# Fitting an antibody to a helical face of a DUF2795 protein

A helical surface that mixes leucines with acidic and amide side chains poses an awkward chemical problem. A binder has to cover the hydrophobic patches while leaving their polar neighbours either water or a new partner. Here that surface belongs to a DUF2795 domain-containing protein from Pseudomonadota, and the binder is an antibody Fv.

Target sequence: MNDILNRIKQNHREPSEQLSQAQEILRQSIPDEDKYQQIETLAKQAPSYEREQFGDLLSNLVLRSDSNGG

Starting design: VH: QVQLVQSGAEVKKPGASVKVSCKASGYDFTFQIINWVRQAPGQGLEWMGWISSYNGRTNYAQKVQGRVTMTADTSTSTAYMDLRSLRSDDTAVYYCARMKVFFGHFGSLAFGVWGQGTTVTVSS VL: DIVMTQTPLSLSVTPGQPASISCKSSQSLLYRYGINALYWYLQKPGQPPQLLIYEASKRESGVPDRFSGSGSGTDFTLKISRVEAEDVGIYYCMQSKRTSFTFGQGTKVEIK

Modelled complex:
């Protein structure tokens, strides 16, 4: 029950179309610099309360680039 | 509003293990990257490692490599740091910190939001 | 590991006077697109650290303009143009060129 309630609280707002698209871009087979630029563009179009979630995606991308010789 | 809330203080004997939790609140934990940083009494900050909740990847500081395991549970929005084979010089305040990137170009990483700290005391 | 060396380790400053803290790295912190992967944190008494300066010279939101960062490559400086009581604490530089982050030893700033 507590786990279910915590998940509901975390997801009280559904992701915007921009955030969902950004998550998909992270999985694509394109150059990381292109992913970064596209995700940043989507962040500017998304609701401002999602800015930190876009930052999380970008952080994962930066870490992946360093691990892959970036 | 994102916050990181850590588990309470712990007292341990040498050779034991400790598992510190770091619960994120506010928004989706799925892609967060959590760093662990410790500070011995009267000493500076020492980075211990990070865990990505997105893919489970970790990177550990050499000094603790082999003794530390960092995990993340997205269903509870909680990151964990498990430090084994404790020594007296592991006595410290342990902080979790959310990784942050700056927009504008392919940027570098910093630590934004920090937890309140968890005191771990290792003594006989 | 990239070693970060701060000097001095302690400063005692008369209120309203300037302070200057040096941070030197064992390797260049120049990163992609000419960015210096160098960060300054302040840890006030009893608090976790907070970010002051990112990418060597840029102030984080809410940080007063009396704080300024400078430097490139291996040599970096944090300056406080006029130290106030709320500026006391320990200042740390951190490198972020490697995802195995390292901090300087810290510089304790006190008001005399």
């Amino acid at each position: 029950m507590n786990d279910i309630l915590n998940r509901i609280k975390q997801n009280h707002r559904e992701p915007s179309e921009q955030l969902s698209q950004a998550q998909e871009i992270l999985r694509q087979s394109i150059p990381d610099e292109d992913k970064y630029q596209q995700i940043e563009t989507l962040a500017k179009q998304a609701p401002s309360y999602e800015r930190e979630q876009f930052g999380d995606l970008l952080s994962n991308l930066v870490l992946r680039s360093d691990s892959n010789g970036g | 509003q994102v916050q990181l809330v850590q588990s309470g203080a712990e007292v341990k004997k040498p050779g034991a293990s400790v598992k510190v939790s770091c619960k994120a609140s506010g928004y989706d934990f799925t892609f967060q990257i959590i760093n662990w940083v410790r500070q011995a009494p009267g000493q500076g900050l020492e980075w211990m490692g990070w865990i990505s909740s997105y893919n489970g990847r970790t990177n550990y500081a050499q000094k603790v490599q082999g003794r530390v395991t960092m995990t993340a549970d997205t269903s509870t929005s909680t990151a964990y740091m498990d430090l084994r084979s404790l020594r007296s010089d592991d006595t410290a305040v342990y902080y979790c910190a959310r990784m942050k990137v700056f927009f504008g170009h392919f940027g570098s990483l910093a630590f934004g939001v920090w937890g309140q700290g968890t005191t771990v005391t290792v003594s006989s | 590991d990239i070693v970060m060396t701060q000097t001095p380790l302690s400063l005692s400053v008369t209120p309203g006077q300037p302070a200057s803290i040096s941070c030197k790295s064992s390797q260049s912190l120049l990163y992609r697109y000419g960015i210096n992967a160098l960060y300054w944190y302040l840890q006030k008494p009893g608090q976790p650290p907070q970010l002051l300066i990112y990418e060597a010279s840029k102030r984080e939101s809410g940080v007063p303009d009396r704080f300024s960062g400078s430097g490139s490559g291996t040599d970096f400086t944090l300056k406080i143009s006029r130290v106030e009581a709320e500026d006391v604490g320990i200042y740390y530089c951190m490198q972020s060129k490697r995802t195995s982050f390292t901090f300087g030893q810290g510089t304790k700033v006190e008001i005399k």

All structures and binding outcomes here are computational estimates, and none has been measured. Antibody residues carry HC or LC for the heavy or light chain, while unprefixed residues belong to the target. Numbering is sequential along each chain, with no antibody scheme applied.

In the starting model, the heavy-chain loops cover the helical stretch from Arg51 to Leu63 and reach across to Leu26 and Tyr36. The light chain lies mainly by Glu33 and Asp66. Each design is made from, and compared with, the best so far, called the incumbent.

## HC F29R and HC W50M

With HC F29R and HC W50M, predicted affinity falls sharply. HC Phe29 in CDR-H1 has no consistent target contact, while HC Trp50 in CDR-H2 rests on Leu63. The edited antibody cannot be placed reliably, so its contacts are unknown. A phenylalanine at HC position 29 commonly supports its loop from within, and a charge there might disturb that support.

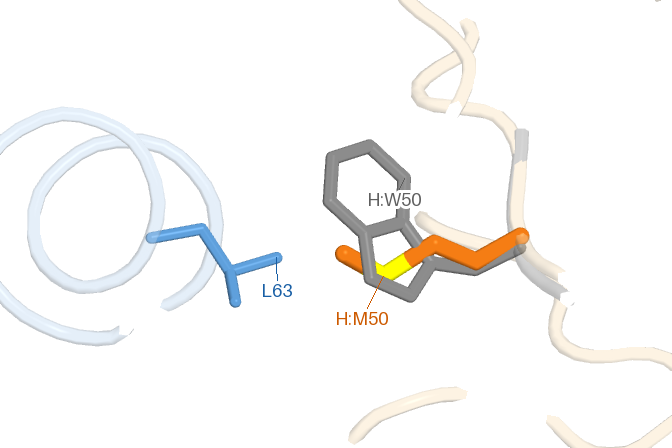
HC W50M is shown beside target Leu63, with the old side chain gray, the new one orange and the target blue. Only one of the repeated predictions is pictured each time, with dashes for its possible hydrogen bonds; a bond that most other predictions lack is treated as absent in the text.

## HC I33F and HC S52Q

Pairing HC I33F with HC S52Q gives a design far less likely to bind, by the model. In the incumbent, HC Ile33 of CDR-H1 fits against Ser59, Asn60 and Leu63, and HC Ser52 of CDR-H2 hydrogen-bonds to Asn60. Both replacements are larger, so crowding around Asn60 is plausible, although there is no trustworthy complex to inspect.

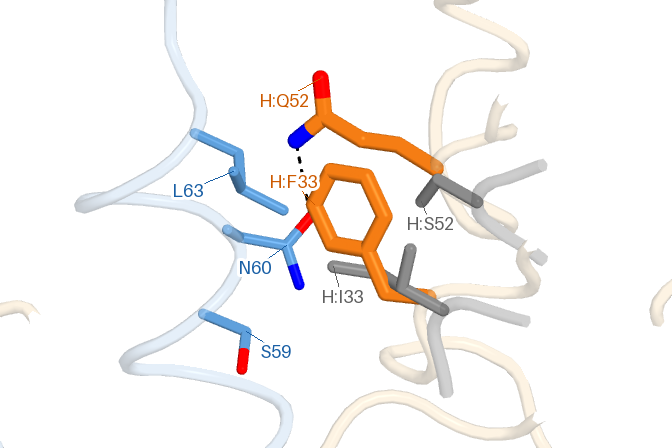
HC I33F and HC S52Q are shown with target Ser59, Asn60 and Leu63.

## HC Y54V and LC R32Y

The predicted effect of HC Y54V with LC R32Y is strongly negative. The first edit removes a CDR-H2 ring lying on Leu26 and Asn60, and the second removes a CDR-L1 salt bridge to Asp66. The model settles on no convincing binding arrangement, and either loss could be responsible.

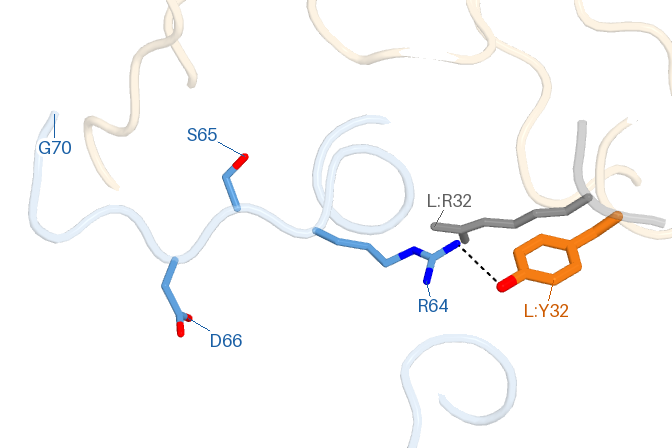
LC R32Y appears with target Arg64, Ser65, Asp66 and Gly70.

## HC R57S and LC T99S

With HC R57S and LC T99S, predicted affinity rises, and this design becomes the incumbent. In CDR-L3, LC Thr99 leans on Leu63 and Asp66, whereas serine hydrogen-bonds to Asp66 through both backbone and side chain. Shedding a methyl group may ease its approach to the carboxylate.

In CDR-H2, HC Ser57 gives up the arginine's hydrogen bond to Ser67, and the backbone bond from HC Phe102 to Tyr36 also goes. The new bonds to Asp66 are the tempting explanation, but neither edit is tested alone.

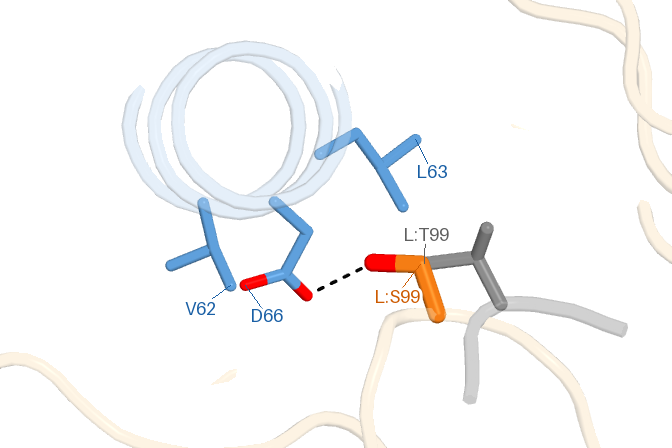
LC T99S is drawn with target Val62, Leu63 and Asp66.

## HC W50I and HC F102V

The design carrying HC W50I and HC F102V is far inferior by the score. HC Ile50 still meets Leu63, but offers less surface than tryptophan. In CDR-H3, HC Phe102 only grazes Tyr36, and valine makes no lasting contact.

Neighbouring contacts shift too: HC Met99 leaves Leu63 and HC Phe103 leaves Gly55, although LC Arg32 gains a salt bridge to Glu33. Poorer coverage of Leu63 and a reshaped CDR-H3 could both contribute.

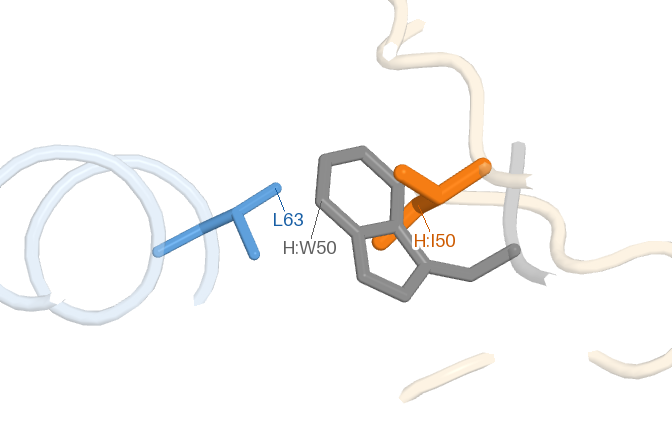
HC W50I is shown next to target Leu63.

## LC R32H and LC Y33R

Together, LC R32H and LC Y33R are predicted to be harmful. LC Arg32 hydrogen-bonds to Ser65 and pairs with Asp66, while the shorter, mostly neutral histidine merely brushes Glu33. Next door, LC Arg33 forms a salt bridge to Glu33 in place of the tyrosine's hydrogen bond and packing. The new ion pair apparently does not repay what CDR-L1 gives up.

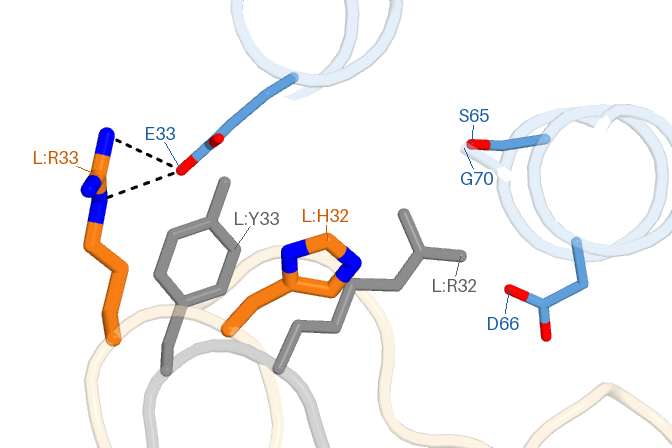
LC R32H and LC Y33R appear with target Glu33, Ser65, Asp66 and Gly70.

## HC F31Y and HC F106R

HC F31Y and HC F106R have a positive predicted effect, and both are carried forward. In CDR-H1, tyrosine keeps the packing on Gln23, Asp56 and Leu57 and the backbone bond to Asn60, while exchanging Gln53 for Leu26.

In CDR-H3, HC Phe106 lies against Asp32, Glu33, Tyr36, Val62 and Ser65. Arginine keeps only Glu33 and Tyr36, but adds a salt bridge to the glutamate. A cation plausibly suits this acidic neighbourhood, and the pair prevails even though HC Phe103 loses its packing on Glu40 and LC Tyr33 its packing on Glu33.

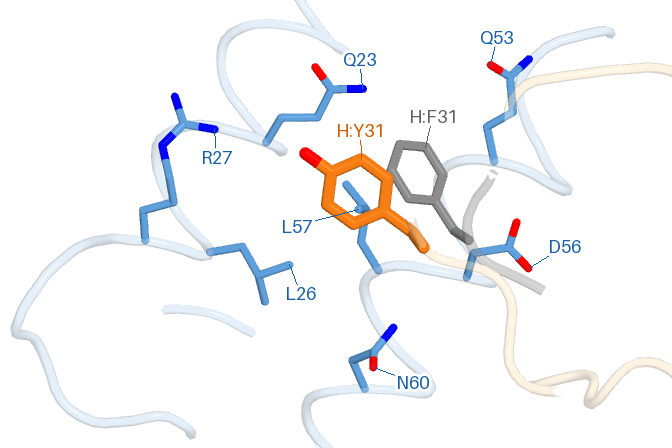
HC F31Y is shown among target Gln23, Leu26, Arg27, Gln53, Asp56, Leu57 and Asn60.

## HC Y27Q and HC Y31T

After HC Y27Q and HC Y31T, predicted affinity falls steeply. HC Tyr27 lies along Glu52 and Gln53 and hydrogen-bonds to Asp56, whereas glutamine hardly reaches Gln53. HC Thr31 retains Leu57 and the backbone bond to Asn60 but lets go of Gln23, Leu26 and Asp56. Polar groups alone seem a poor substitute for the broad rings of CDR-H1.

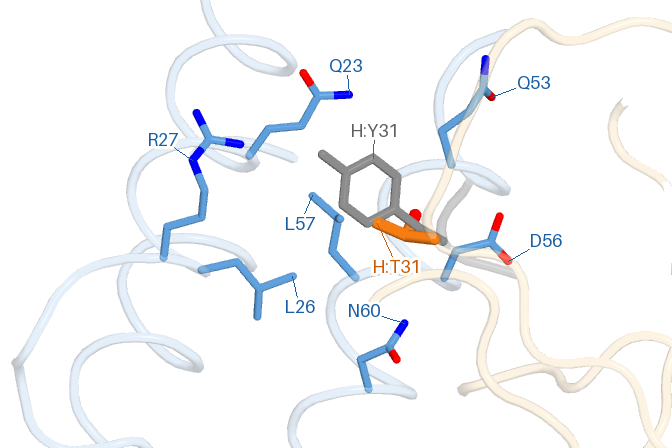
HC Y31T is drawn with target residues including Gln23, Leu26, Asp56, Leu57 and Asn60.

## HC Y54F and LC S99H

HC Y54F with LC S99H is predicted to be harmless but no help, so the incumbent stays. HC Phe54 keeps Leu26 and Asn60 and adds Arg27, suggesting that the tyrosine hydroxyl is dispensable. LC His99 trades the hydrogen bond to Asp66 for packing against Val62 and Leu63. Elsewhere, HC Val101 slips off Leu58 and HC Phe103 off Ala43, so gains and losses may cancel.

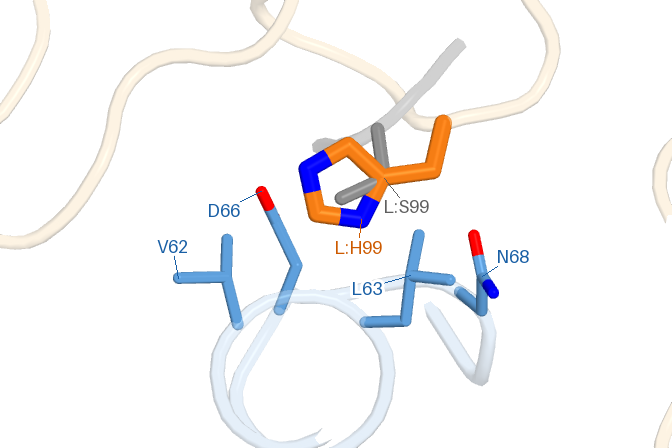
LC S99H appears beside target Val62, Leu63, Asp66 and Asn68.

## HC Y31W and HC R106L

Combining HC Y31W and HC R106L makes binding much less likely, by the model. Tryptophan reproduces the tyrosine's contacts, while HC Leu106 keeps Tyr36 but loses both packing and charge pairing with Glu33. That is the visible loss, and it fits a preference for a cation here. A cost of accommodating the larger indole cannot be excluded.

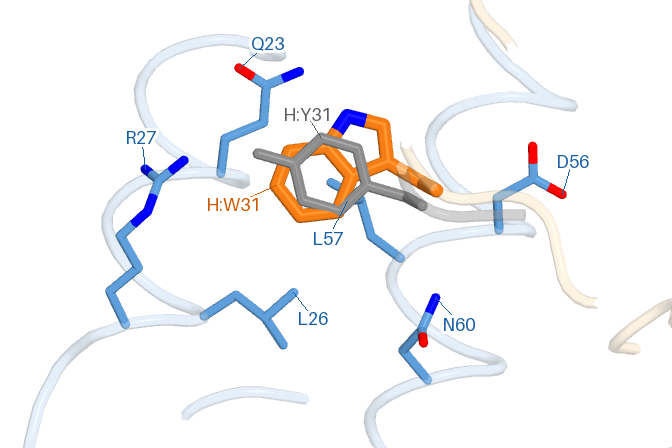
HC Y31W is shown among target Gln23, Leu26, Arg27, Asp56, Leu57 and Asn60.

## HC V101F and LC K97F

The design with HC V101F and LC K97F is superior by the score and takes over as the incumbent. HC Val101 in CDR-H3 touches Gly55 and Leu58, and phenylalanine keeps both while extending to Tyr36. A glycine leaves a hollow on a helix surface, which a ring may fill more fully.

HC Arg106 gains a salt bridge to Asp66, while HC Gly104 loses its backbone bond to Glu40. Neither residue at LC position 97, in CDR-L3, holds a target contact, so any contribution from there is presumably indirect.

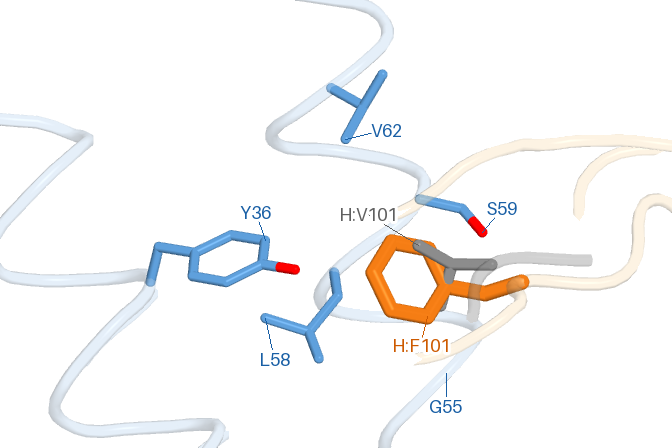
HC V101F is drawn with target Tyr36, Gly55, Leu58, Ser59 and Val62.

## HC S53A and LC R98Q

HC S53A and LC R98Q leave predicted affinity about level, and neither is kept. HC position 53, in CDR-H2, has no persistent target partner either way. In CDR-L3, LC Arg98 rests against Asp66, whereas glutamine just skims Asn68. HC Tyr54 picks up Arg27, and HC Arg106 loses its bridge to Asp66 at no evident net cost.

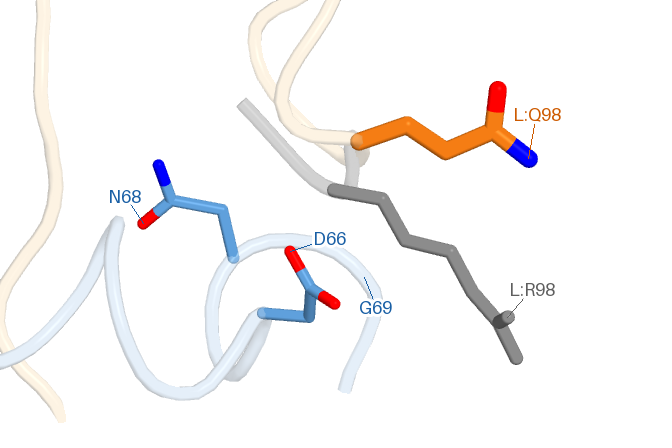
LC R98Q is shown with target Asp66, Asn68 and Gly69.

## LC Y31R and LC R98Q

For LC Y31R with LC R98Q, the predicted effect is neutral, and the incumbent stands. LC Tyr31 in CDR-L1 has only a glancing contact with Asp66, against which LC Arg98 also lies, and neither replacement engages the target. HC Arg106 switches its salt bridge from Asp66 to Glu33, which suggests that either carboxylate can serve.

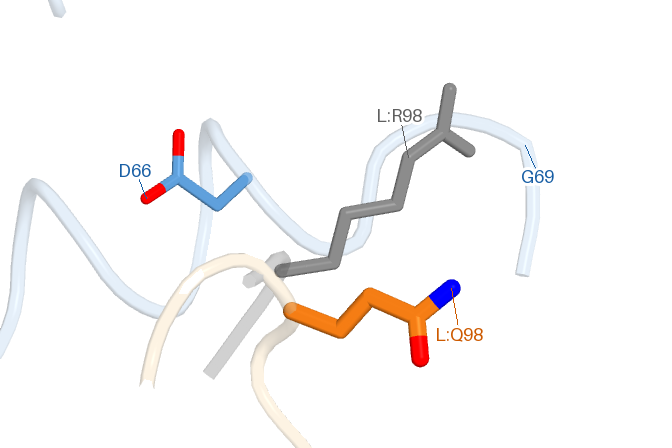
LC R98Q appears beside target Asp66 and Gly69.

## HC Y54G and HC L109E

HC Y54G and HC L109E are predicted to be very harmful together. Glycine abandons the ring's contacts with Leu26 and Asn60. In CDR-H3, HC Leu109 covers Ser59, Val62 and Leu63, while glutamate loses Leu63 and brings a charge against Val62, probably at a desolvation cost. HC Phe101 spreads onto Ser59 and Val62 without rescuing the design.

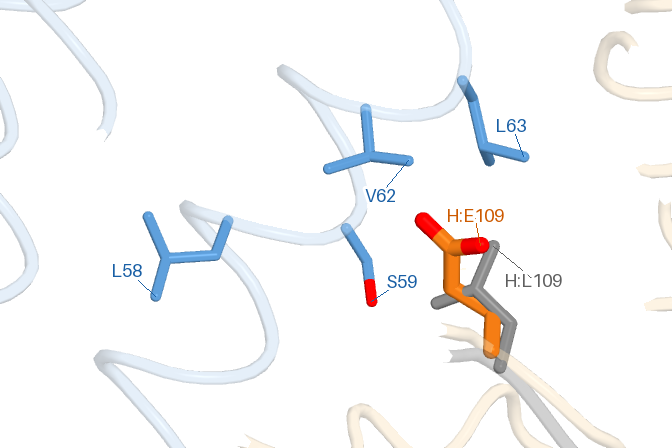
HC L109E is drawn with target Leu58, Ser59, Val62 and Leu63.

## HC W50M and HC R98L

With HC W50M and HC R98L, the design is inferior by the score. Methionine maintains contact with Leu63. HC Arg98, at the base of CDR-H3, bridges to both Glu52 and Asp56, and leucine engages neither. HC Tyr27 makes extra contacts with those residues but cannot balance their charge. The lost salt bridges are the likeliest cause, though the smaller residue at HC position 50 may share the blame.

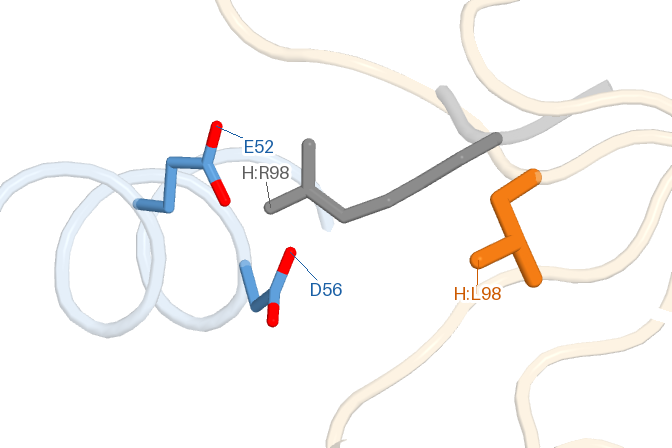
HC R98L is shown with target Glu52 and Asp56.

## HC I33F and LC S99M

Under HC I33F and LC S99M, predicted affinity falls a long way. HC Phe33 touches Ser59, Asn60 and Leu63 as isoleucine does, but HC Ser52 loses its hydrogen bond to Asn60. LC Met99 keeps Leu63 and forfeits the bonds to Asp66. Histidine also gives up Asp66 in an earlier design without a net penalty, so suspicion leans toward crowding by HC Phe33.

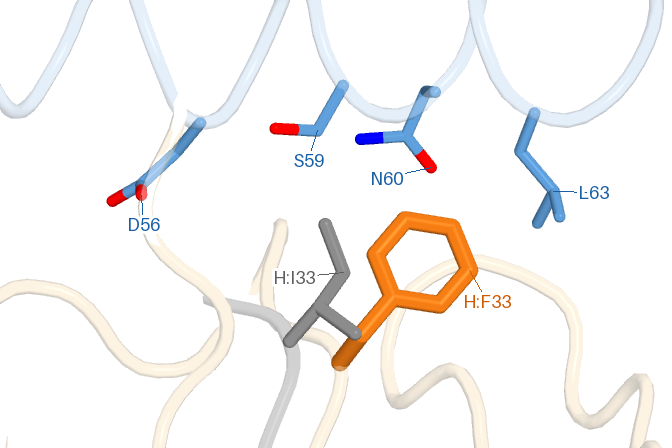
HC I33F appears among target Asp56, Ser59, Asn60 and Leu63.

## HC Y54W and LC R98K

HC Y54W and LC R98K give a design about as likely to bind as the incumbent, by the model, and are not adopted. Tryptophan holds Leu26 and Asn60 and reaches Arg64, while lysine preserves the contact with Asp66. HC Arg106 again exchanges Asp66 for Glu33. There seems to be room for a larger ring at HC position 54, but no clear reward.

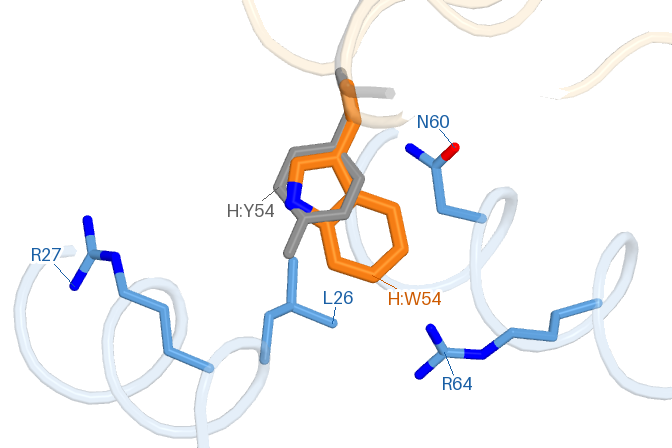
HC Y54W is drawn with target Leu26, Arg27, Asn60 and Arg64.

## The resulting design

The overall best design carries HC F31Y, HC R57S, HC V101F, HC F106R, LC K97F and LC T99S. It is far superior to the start by the score, and its interface is predicted with confidence.

Final design: VH: QVQLVQSGAEVKKPGASVKVSCKASGYDFTYQIINWVRQAPGQGLEWMGWISSYNGSTNYAQKVQGRVTMTADTSTSTAYMDLRSLRSDDTAVYYCARMKFFFGHRGSLAFGVWGQGTTVTVSS VL: DIVMTQTPLSLSVTPGQPASISCKSSQSLLYRYGINALYWYLQKPGQPPQLLIYEASKRESGVPDRFSGSGSGTDFTLKISRVEAEDVGIYYCMQSFRSSFTFGQGTKVEIK

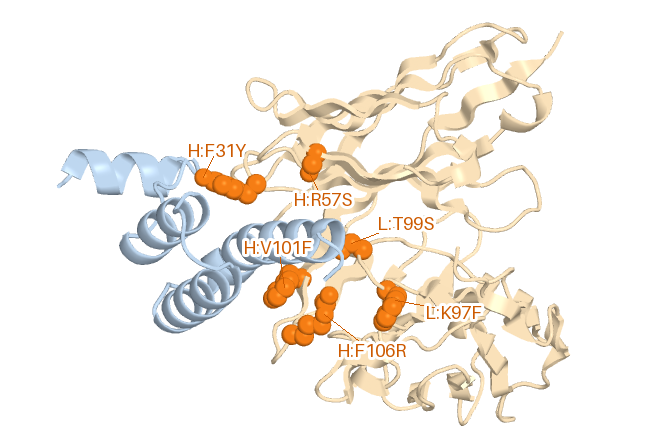
The whole complex is shown with the target pale blue, the binder pale orange and the side chains that differ from the start as orange spheres.

## What this target wants from a binder

Because the edits come in pairs, preferences at single positions remain inferences. The predictions favor a hydrophobic centre, with HC Ile33, HC Trp50, HC Met99 and HC Leu109 around Leu63, and HC Phe101 and HC Phe103 over Gly55 and Leu58. Rings flank it: HC Tyr27 lies by Glu52 and Gln53, and HC Tyr31 covers Leu26 and Leu57 while hydrogen-bonding to Arg27. At HC position 54, tyrosine, phenylalanine and tryptophan all appear acceptable.

For the polar groups, the predictions favor HC Arg98 against Glu52 and Asp56, and HC Arg106 within reach of Glu33 or Asp66. Small hydrogen-bonding residues complete the fit, with HC Ser52 at Asn60 and LC Ser99 at Asp66, although histidine is tolerated in the latter place. HC position 53 and LC positions 31 and 98 look permissive.

The changes to avoid, on these predictions, are extra bulk at HC positions 33 and 52, small replacements for the contacting rings of CDR-H1 and CDR-H2, a charge at HC position 29 or 109, and removal of HC Arg98, HC Arg106 or, where it pairs with Asp66, LC Arg32.